Client: The target is an HTH araC/xylS-type domain-containing protein from Acidobacteriota.

Target sequence: MDPRVELVINYIRKNYNRKLTLAEMAETANLSRFRFSHLFKVHTGTSPERFLTGVRLEKAKHLLETEFLTVKEVMTRVGISDASYFSRRFKEANGVTPGKCRRVSQKQ

Starting nanobody: EVQLVESGGGLVQPGGSLRLSCAASGGTSSYYDMGWFRQAPGKEREFVAAINWGSGRTAYADSVKGRFTISADNSKNTAYLQMNSLKPEDTAVYYCAKRRYAYFPDWGQGTLVTVSS

Here is the predicted structure of the unmutated complex.
């Protein structure tokens, strides 16, 4: 894997919980946004923005399974502000809505 | 655990076609991407195509767009890569891979595709 792509992947893992723009990710790699997006897709099979969302969704599922948090609190923790987008992408990845995942995982 | 089994590689003339298959077993998730990567001699592994089981969304590398088509049969847990209009530069070992979120943690052993006259 190209070291610049690996560098940005590690940067995403450390910073996914806040606003993280394509411009910031490209700057971290010392590349233009266009060159960075292309290089990133060649190595990972996805855009940097979708990769970031994937990291956030993985962390969100973990939080819903292990913590007593509301869906809104989980969204804040993983850096996703759009509830409709979160619900759709979460369901696409996990087969259930975040709310249903929370209820199943947190029942006593 | 998850086992990925590729098939369909071989020798084909330029302009020819091949269909690769990737059967997944051992895993139970139906909400993931199945993908193909390839590695030509002396080059780094590169993305070819992916399909999301849940939504059917596909993505393609620019170098194969319009020539390759990825599809899935959920009843068989199998993804297919239809490769048309093959060129010598498509010669590579093709790897199947499975992704749920950001990473492809599971990989097949690879199947060789040789495009040569």

Consultant: Every complex here is a model, so the binding outcomes are predictions rather than measurements.

Client: Numbering each chain sequentially, what does Tyr101Lys in the binder's CDR3 do?

Consultant: It is predicted to impair binding. Tyr101 lies against the target's Gly54, Leu57, Glu58 and Ala93 and hydrogen-bonds to Asn94. With lysine, no reliable pose emerges, perhaps because a flexible, charged chain cannot replace the ring's broad surface.

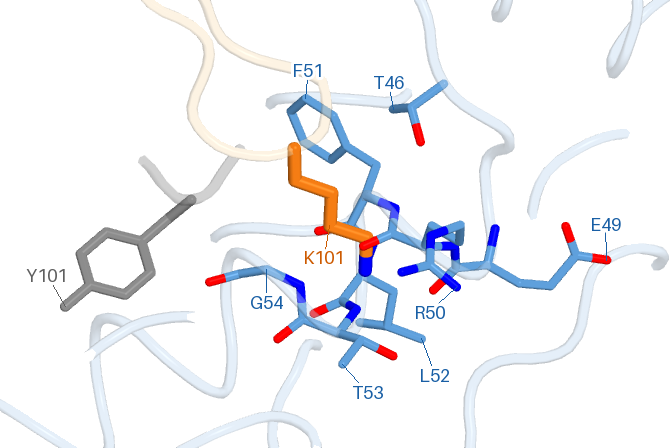
Tyr101Lys overlaid on the earlier pose near target Arg50, Phe51 and Gly54, with the old side chain gray, the new orange and target residues blue. These views use one predicted model apiece and draw its polar contacts as dashes; the text goes by what most predictions agree on, which may be fewer bonds.

Client: What about Tyr101His, Tyr103Arg and Phe104Met together?

Consultant: The set underperforms in silico, and its placement is uncertain. Besides Tyr101, it replaces Tyr103, which touches the target's Arg13 and Phe51, and Phe104, which grazes target Thr44. Arginine near Arg13 could be repelled, but no mutation is isolated.

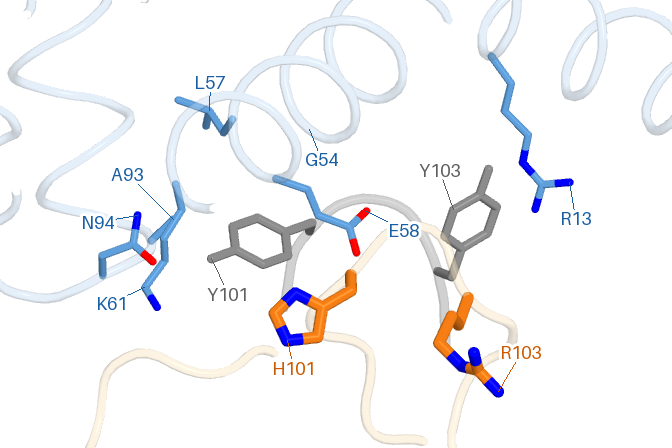
Tyr101His and Tyr103Arg overlaid on the earlier pose, with target Arg13, Leu57 and Asn94.

Client: And Tyr31Asp, Arg99Tyr and Tyr103Leu?

Consultant: That combination is computed to be unfavorable. In the starting design, CDR1's Tyr31 touches target Gly95, and CDR3's Arg99 hydrogen-bonds to the backbone of target Thr44. The variant has no dependable pose, so the cause is unclear.

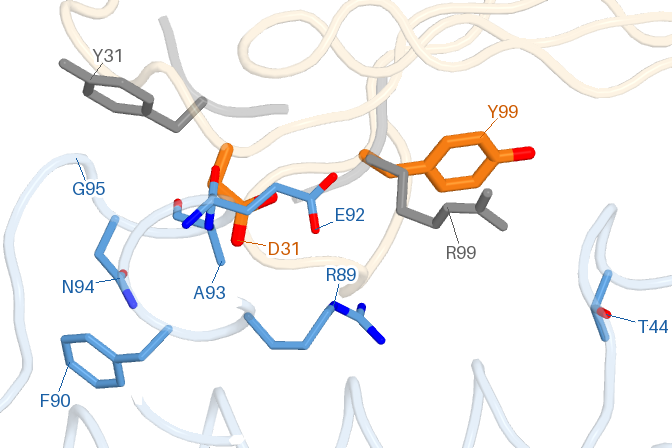
Tyr31Asp and Arg99Tyr overlaid on the earlier pose, with target Thr44, Glu92 and Gly95.

Client: How does a round with Ser30Gly, Tyr103Ile and Pro105Arg go?

Consultant: It is predicted to improve binding greatly, and all three enter the baseline. Arg105 forms a salt bridge with target Glu58, where proline had no steady contact. Ile103 keeps target Phe51, a suitable hydrophobic partner, but leaves Arg13. Position 30 stays off the interface, while Arg99 and Tyr101 gain packing with the target's Thr46 and Asn94, respectively. The new charge pair is a plausible contributor, though the credit is shared.

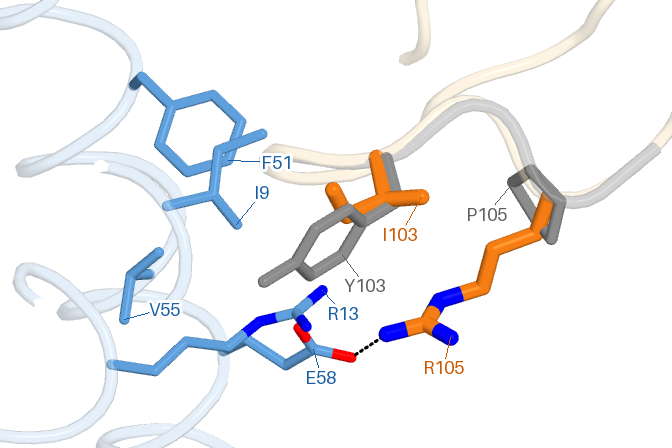
Tyr103Ile and Pro105Arg with target Arg13, Phe51 and Glu58.

Client: What does Ala102Phe do on that baseline?

Consultant: It is predicted to destabilize the complex severely. Ala102 nestles against the target's Phe51 and Gly54, and with phenylalanine the binder cannot be placed reliably. The ring may not fit the loop as it currently sits.

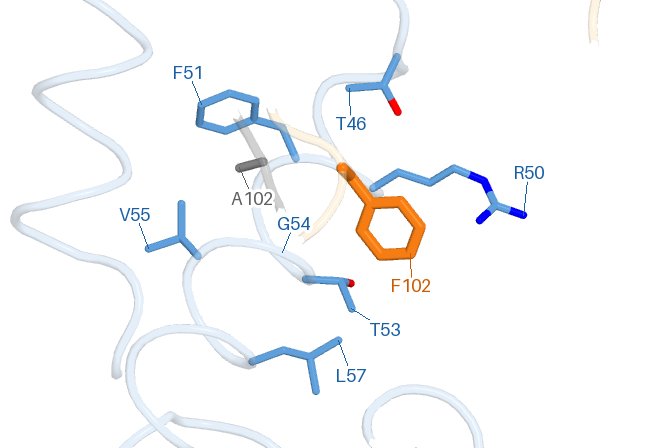
Ala102Phe with target Arg50, Phe51 and Gly54.

Client: And Arg99Glu?

Consultant: This mutation underperforms badly in silico, leaving the pose unresolved. Arg99 touches target Thr46 and donates a hydrogen bond to the Thr44 backbone. Glutamate cannot donate that bond, which may matter in this arrangement.

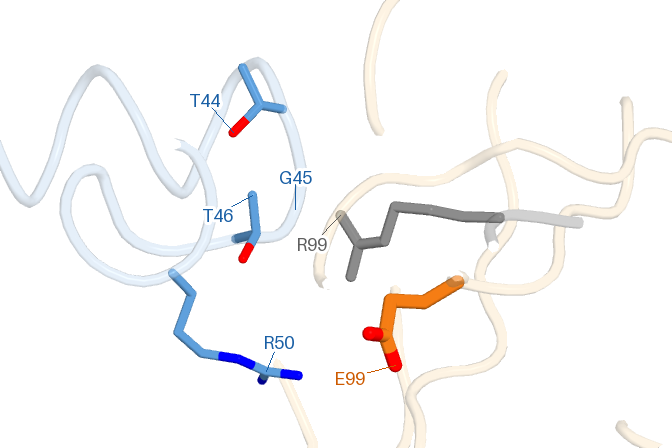
Arg99Glu with target Thr44, Thr46 and Arg50.

Client: How about Tyr31Val, Tyr101Asp and Ile103Val?

Consultant: They are computed to be highly unfavorable, with no trustworthy pose. Tyr31 covers the target's Glu92, Ala93 and Gly95, and all three replacements are smaller. Lost packing could contribute, as could an aspartate near target Glu58.

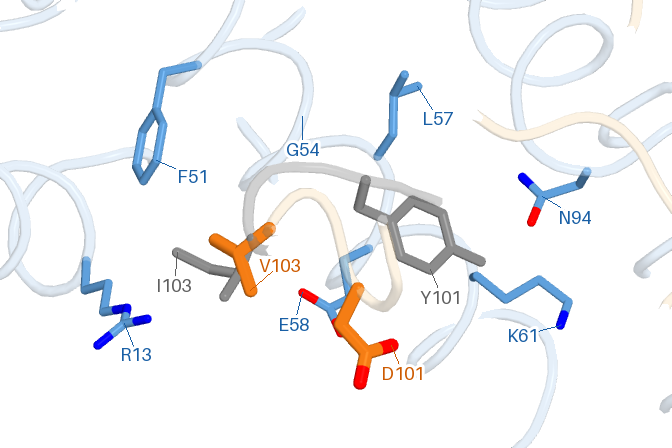
Tyr101Asp and Ile103Val overlaid on the earlier pose, with target Phe51, Leu57 and Glu58.

Client: What happens with Arg99Glu, Tyr101Phe and Ala102Phe together?

Consultant: The trio outperforms the baseline in silico and replaces it. The pose shifts, and Glu99 trades the old hydrogen bond for a salt bridge with target Arg50. Phe101 loses the hydrogen bond to target Asn94 but keeps tyrosine's packing and adds Lys61. Phe102 makes a backbone hydrogen bond to target Thr46 and contacts Arg50, Thr53, Gly54, Leu57, Arg89, Glu92 and Ala93.

In the framework, Phe37 gains contact with the target's Thr44 and Gly45, and Glu44 with His43. Meanwhile, Tyr31 leaves target Glu92 and Gly95, and Tyr60 loses its hydrogen bond to target Lys41. Since Arg99Glu and Ala102Phe each fare badly alone, the shifted pose probably lets them work together, perhaps helped by Phe101.

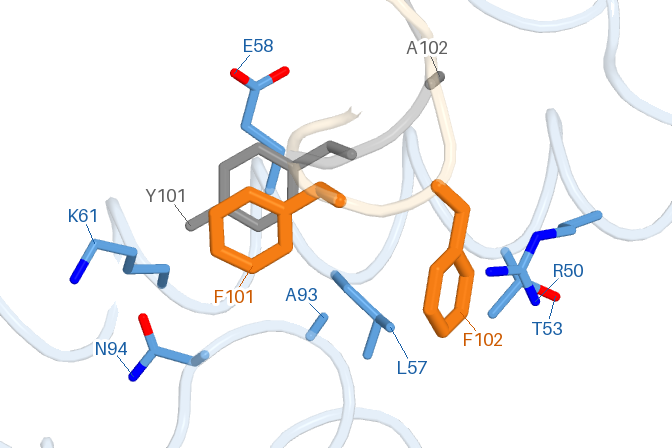
Tyr101Phe and Ala102Phe with target Arg50, Leu57, Lys61 and Asn94.

Client: What does Asp33Tyr in CDR1 do?

Consultant: It is predicted to stabilize the complex, and is carried forward. Asp33 has no steady contact, whereas tyrosine rests against target Arg50. Aromatic rings pair well with arginine's flat, charged group, which may outweigh Ile103 losing contact with target Gly54.

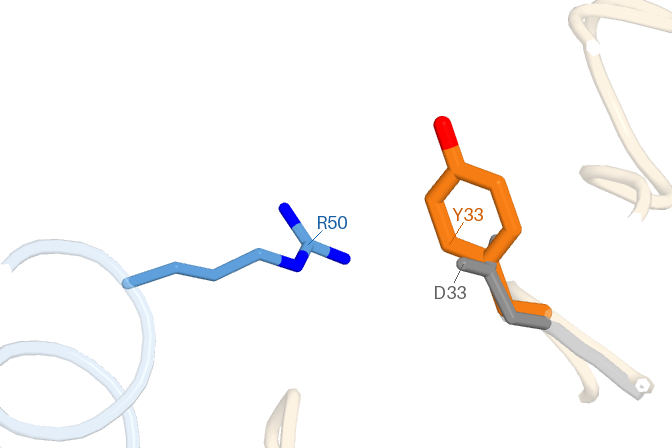
Asp33Tyr beside target Arg50.

Client: And Phe104His?

Consultant: Binding is predicted to be greatly impaired. Phe104 lies against target Gly45, and histidine yields no settled pose. A smaller, more polar ring may cover that loop poorly, though so modest a contact does not fully explain the drop.

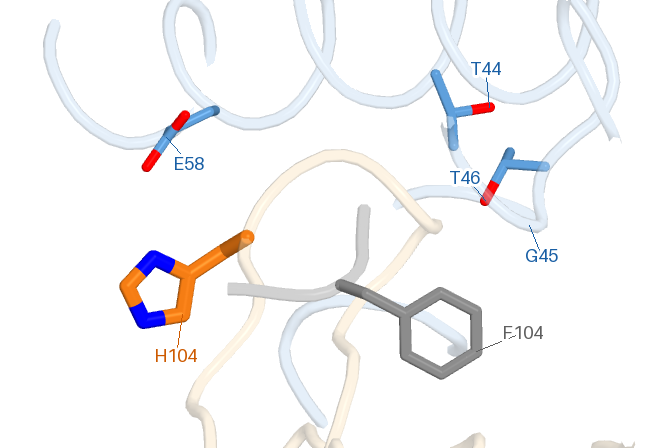
Phe104His overlaid on the earlier pose, with target Thr44, Gly45 and Thr46.

Client: How do Tyr33Leu, Phe102Ile and Ile103Leu fare?

Consultant: They underperform by a wide margin in silico, without a credible pose. Both rings touching target Arg50 disappear, and the side chain against target Phe51 changes shape. Hydrophobicity alone seems insufficient somewhere among these positions.

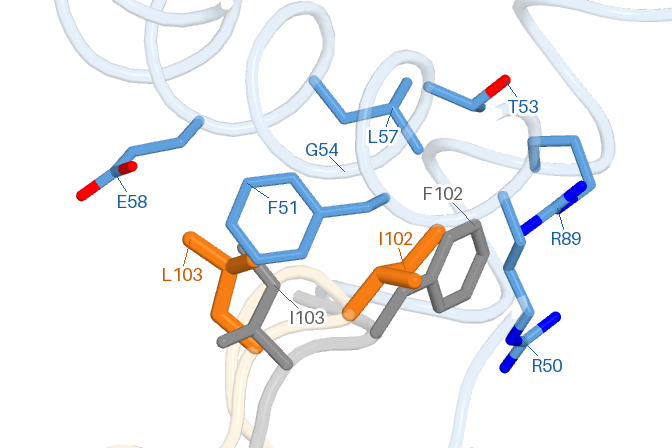
Phe102Ile and Ile103Leu with target Arg50, Phe51 and Leu57.

Client: What about Tyr33Glu, Gly54Arg in CDR2, and Arg105Ser?

Consultant: This round is computed to be strongly unfavorable. None of the new residues touches the target steadily. Position 33 leaves target Arg50, position 105 loses its salt bridge to target Glu58, and Glu99 loses its own to Arg50. New contacts, from binder Glu44 to target Asp2 and binder Phe101 to target Gly54, apparently cannot compensate.

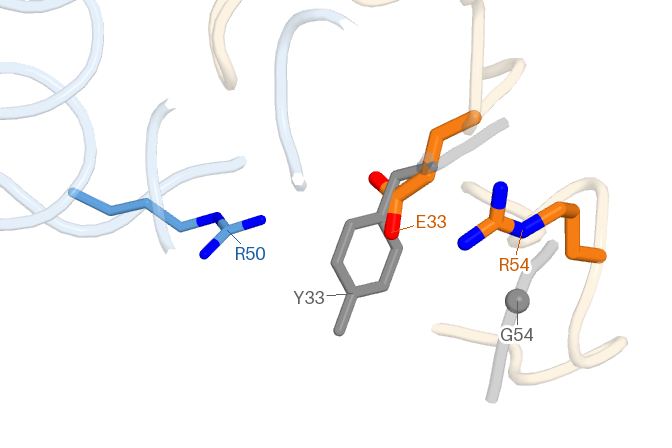
Gly54Arg and Tyr33Glu with target Arg50.

Client: And Phe101Asn, Phe102Tyr and Phe104Tyr?

Consultant: The complex is predicted to be heavily destabilized, and its geometry is uncertain. Asparagine removes the ring against target Leu57 and Ala93, while the tyrosines add hydroxyls where phenylalanines meet the target. Either change could be costly.

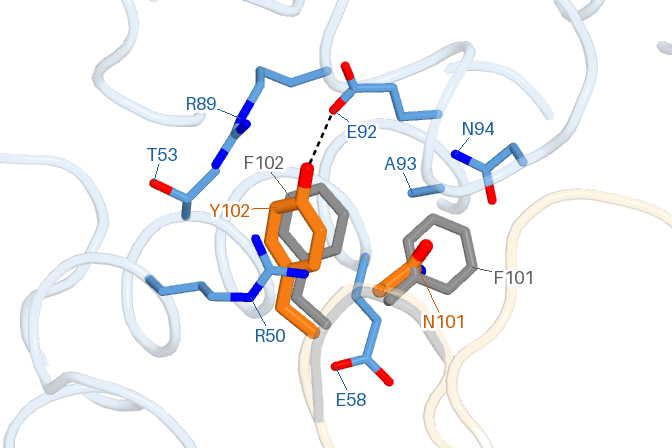
Phe102Tyr and Phe101Asn with target Arg50, Glu58 and Asn94.

Client: What comes of Tyr33Asp, Phe102His and Ile103His?

Consultant: They are predicted to impair binding sharply, with no reliable pose. Aspartate undoes the earlier gain at target Arg50, and the histidines put polar rings where hydrophobic side chains meet target Leu57 and Phe51, probably adding to the loss.

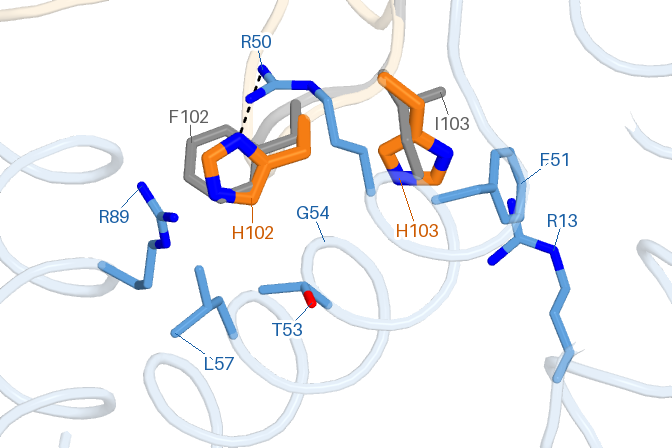
Phe102His and Ile103His with target Arg50, Phe51 and Leu57.

Client: How about Tyr32Asn in CDR1?

Consultant: It is computed to be about neutral, so the baseline keeps Tyr32. Neither residue contacts the target steadily, and Ile103 regains contact with target Gly54 to no clear effect.

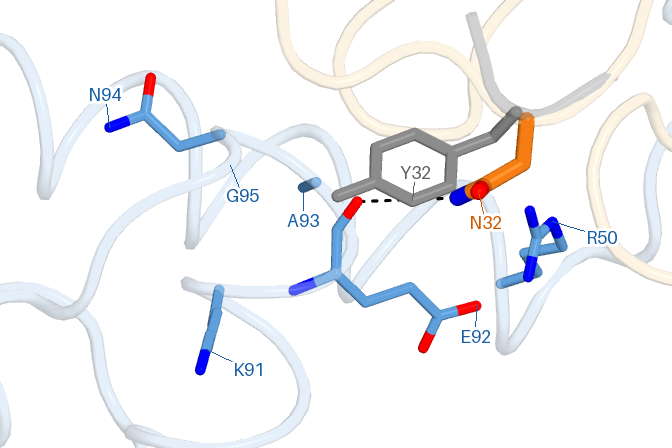
Tyr32Asn with target Arg50, Glu92 and Asn94.

Client: And Glu99Gly, Phe101Leu and Phe104Leu?

Consultant: These underperform severely in silico, and the binder's placement is unresolved. Glycine cannot form the salt bridge to target Arg50, and the leucines offer less surface than the rings against target Leu57 and Gly45. Their separate effects are unknown.

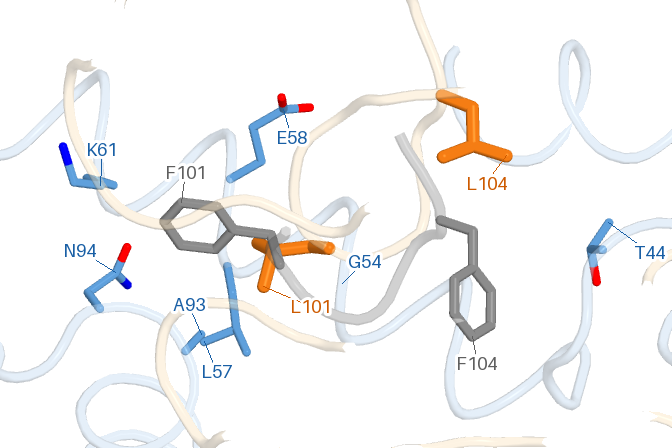
Phe101Leu and Phe104Leu overlaid on the earlier pose, with target Thr44, Leu57 and Asn94.

Client: Which design is best overall?

Consultant: The one carrying Ser30Gly, Asp33Tyr, Arg99Glu, Tyr101Phe, Ala102Phe, Tyr103Ile and Pro105Arg. It far outperforms the start in silico, with a confidently modeled interface.

Its sequence: EVQLVESGGGLVQPGGSLRLSCAASGGTSGYYYMGWFRQAPGKEREFVAAINWGSGRTAYADSVKGRFTISADNSKNTAYLQMNSLKPEDTAVYYCAKERFFIFRDWGQGTLVTVSS

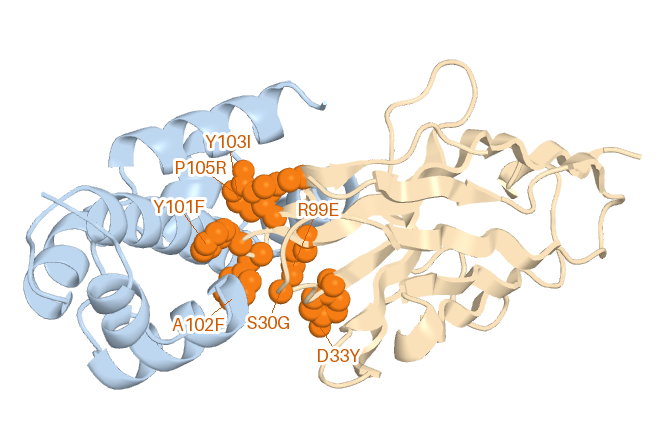
The whole final complex, with the target pale blue, the binder pale orange and side chains that differ from the start as orange spheres.

Client: So what does this target want from a binder?

Consultant: The predictions favor a hydrophobic CDR3 flanked by matched charges. Phe101 and Phe102 cover the helical surface around the target's Leu57 and Ala93, Ile103 meets Phe51, and Phe104 meets Gly45. On either side, Glu99 pairs with target Arg50 and Arg105 with target Glu58, while an aromatic at 33 also contacts Arg50. Framework Phe37, Glu44 and Phe47, never varied, hold the target's Val42 to Gly45 stretch, with Glu44 also reaching Met1.

The predictions disfavor lysine at 101, histidine at 104 and an acid at 33. Smaller or more polar residues across 101 to 104 generally fare poorly too, though mostly in combinations. Avoid introducing Glu99 or Phe102 alone: they are favored only together, alongside Phe101.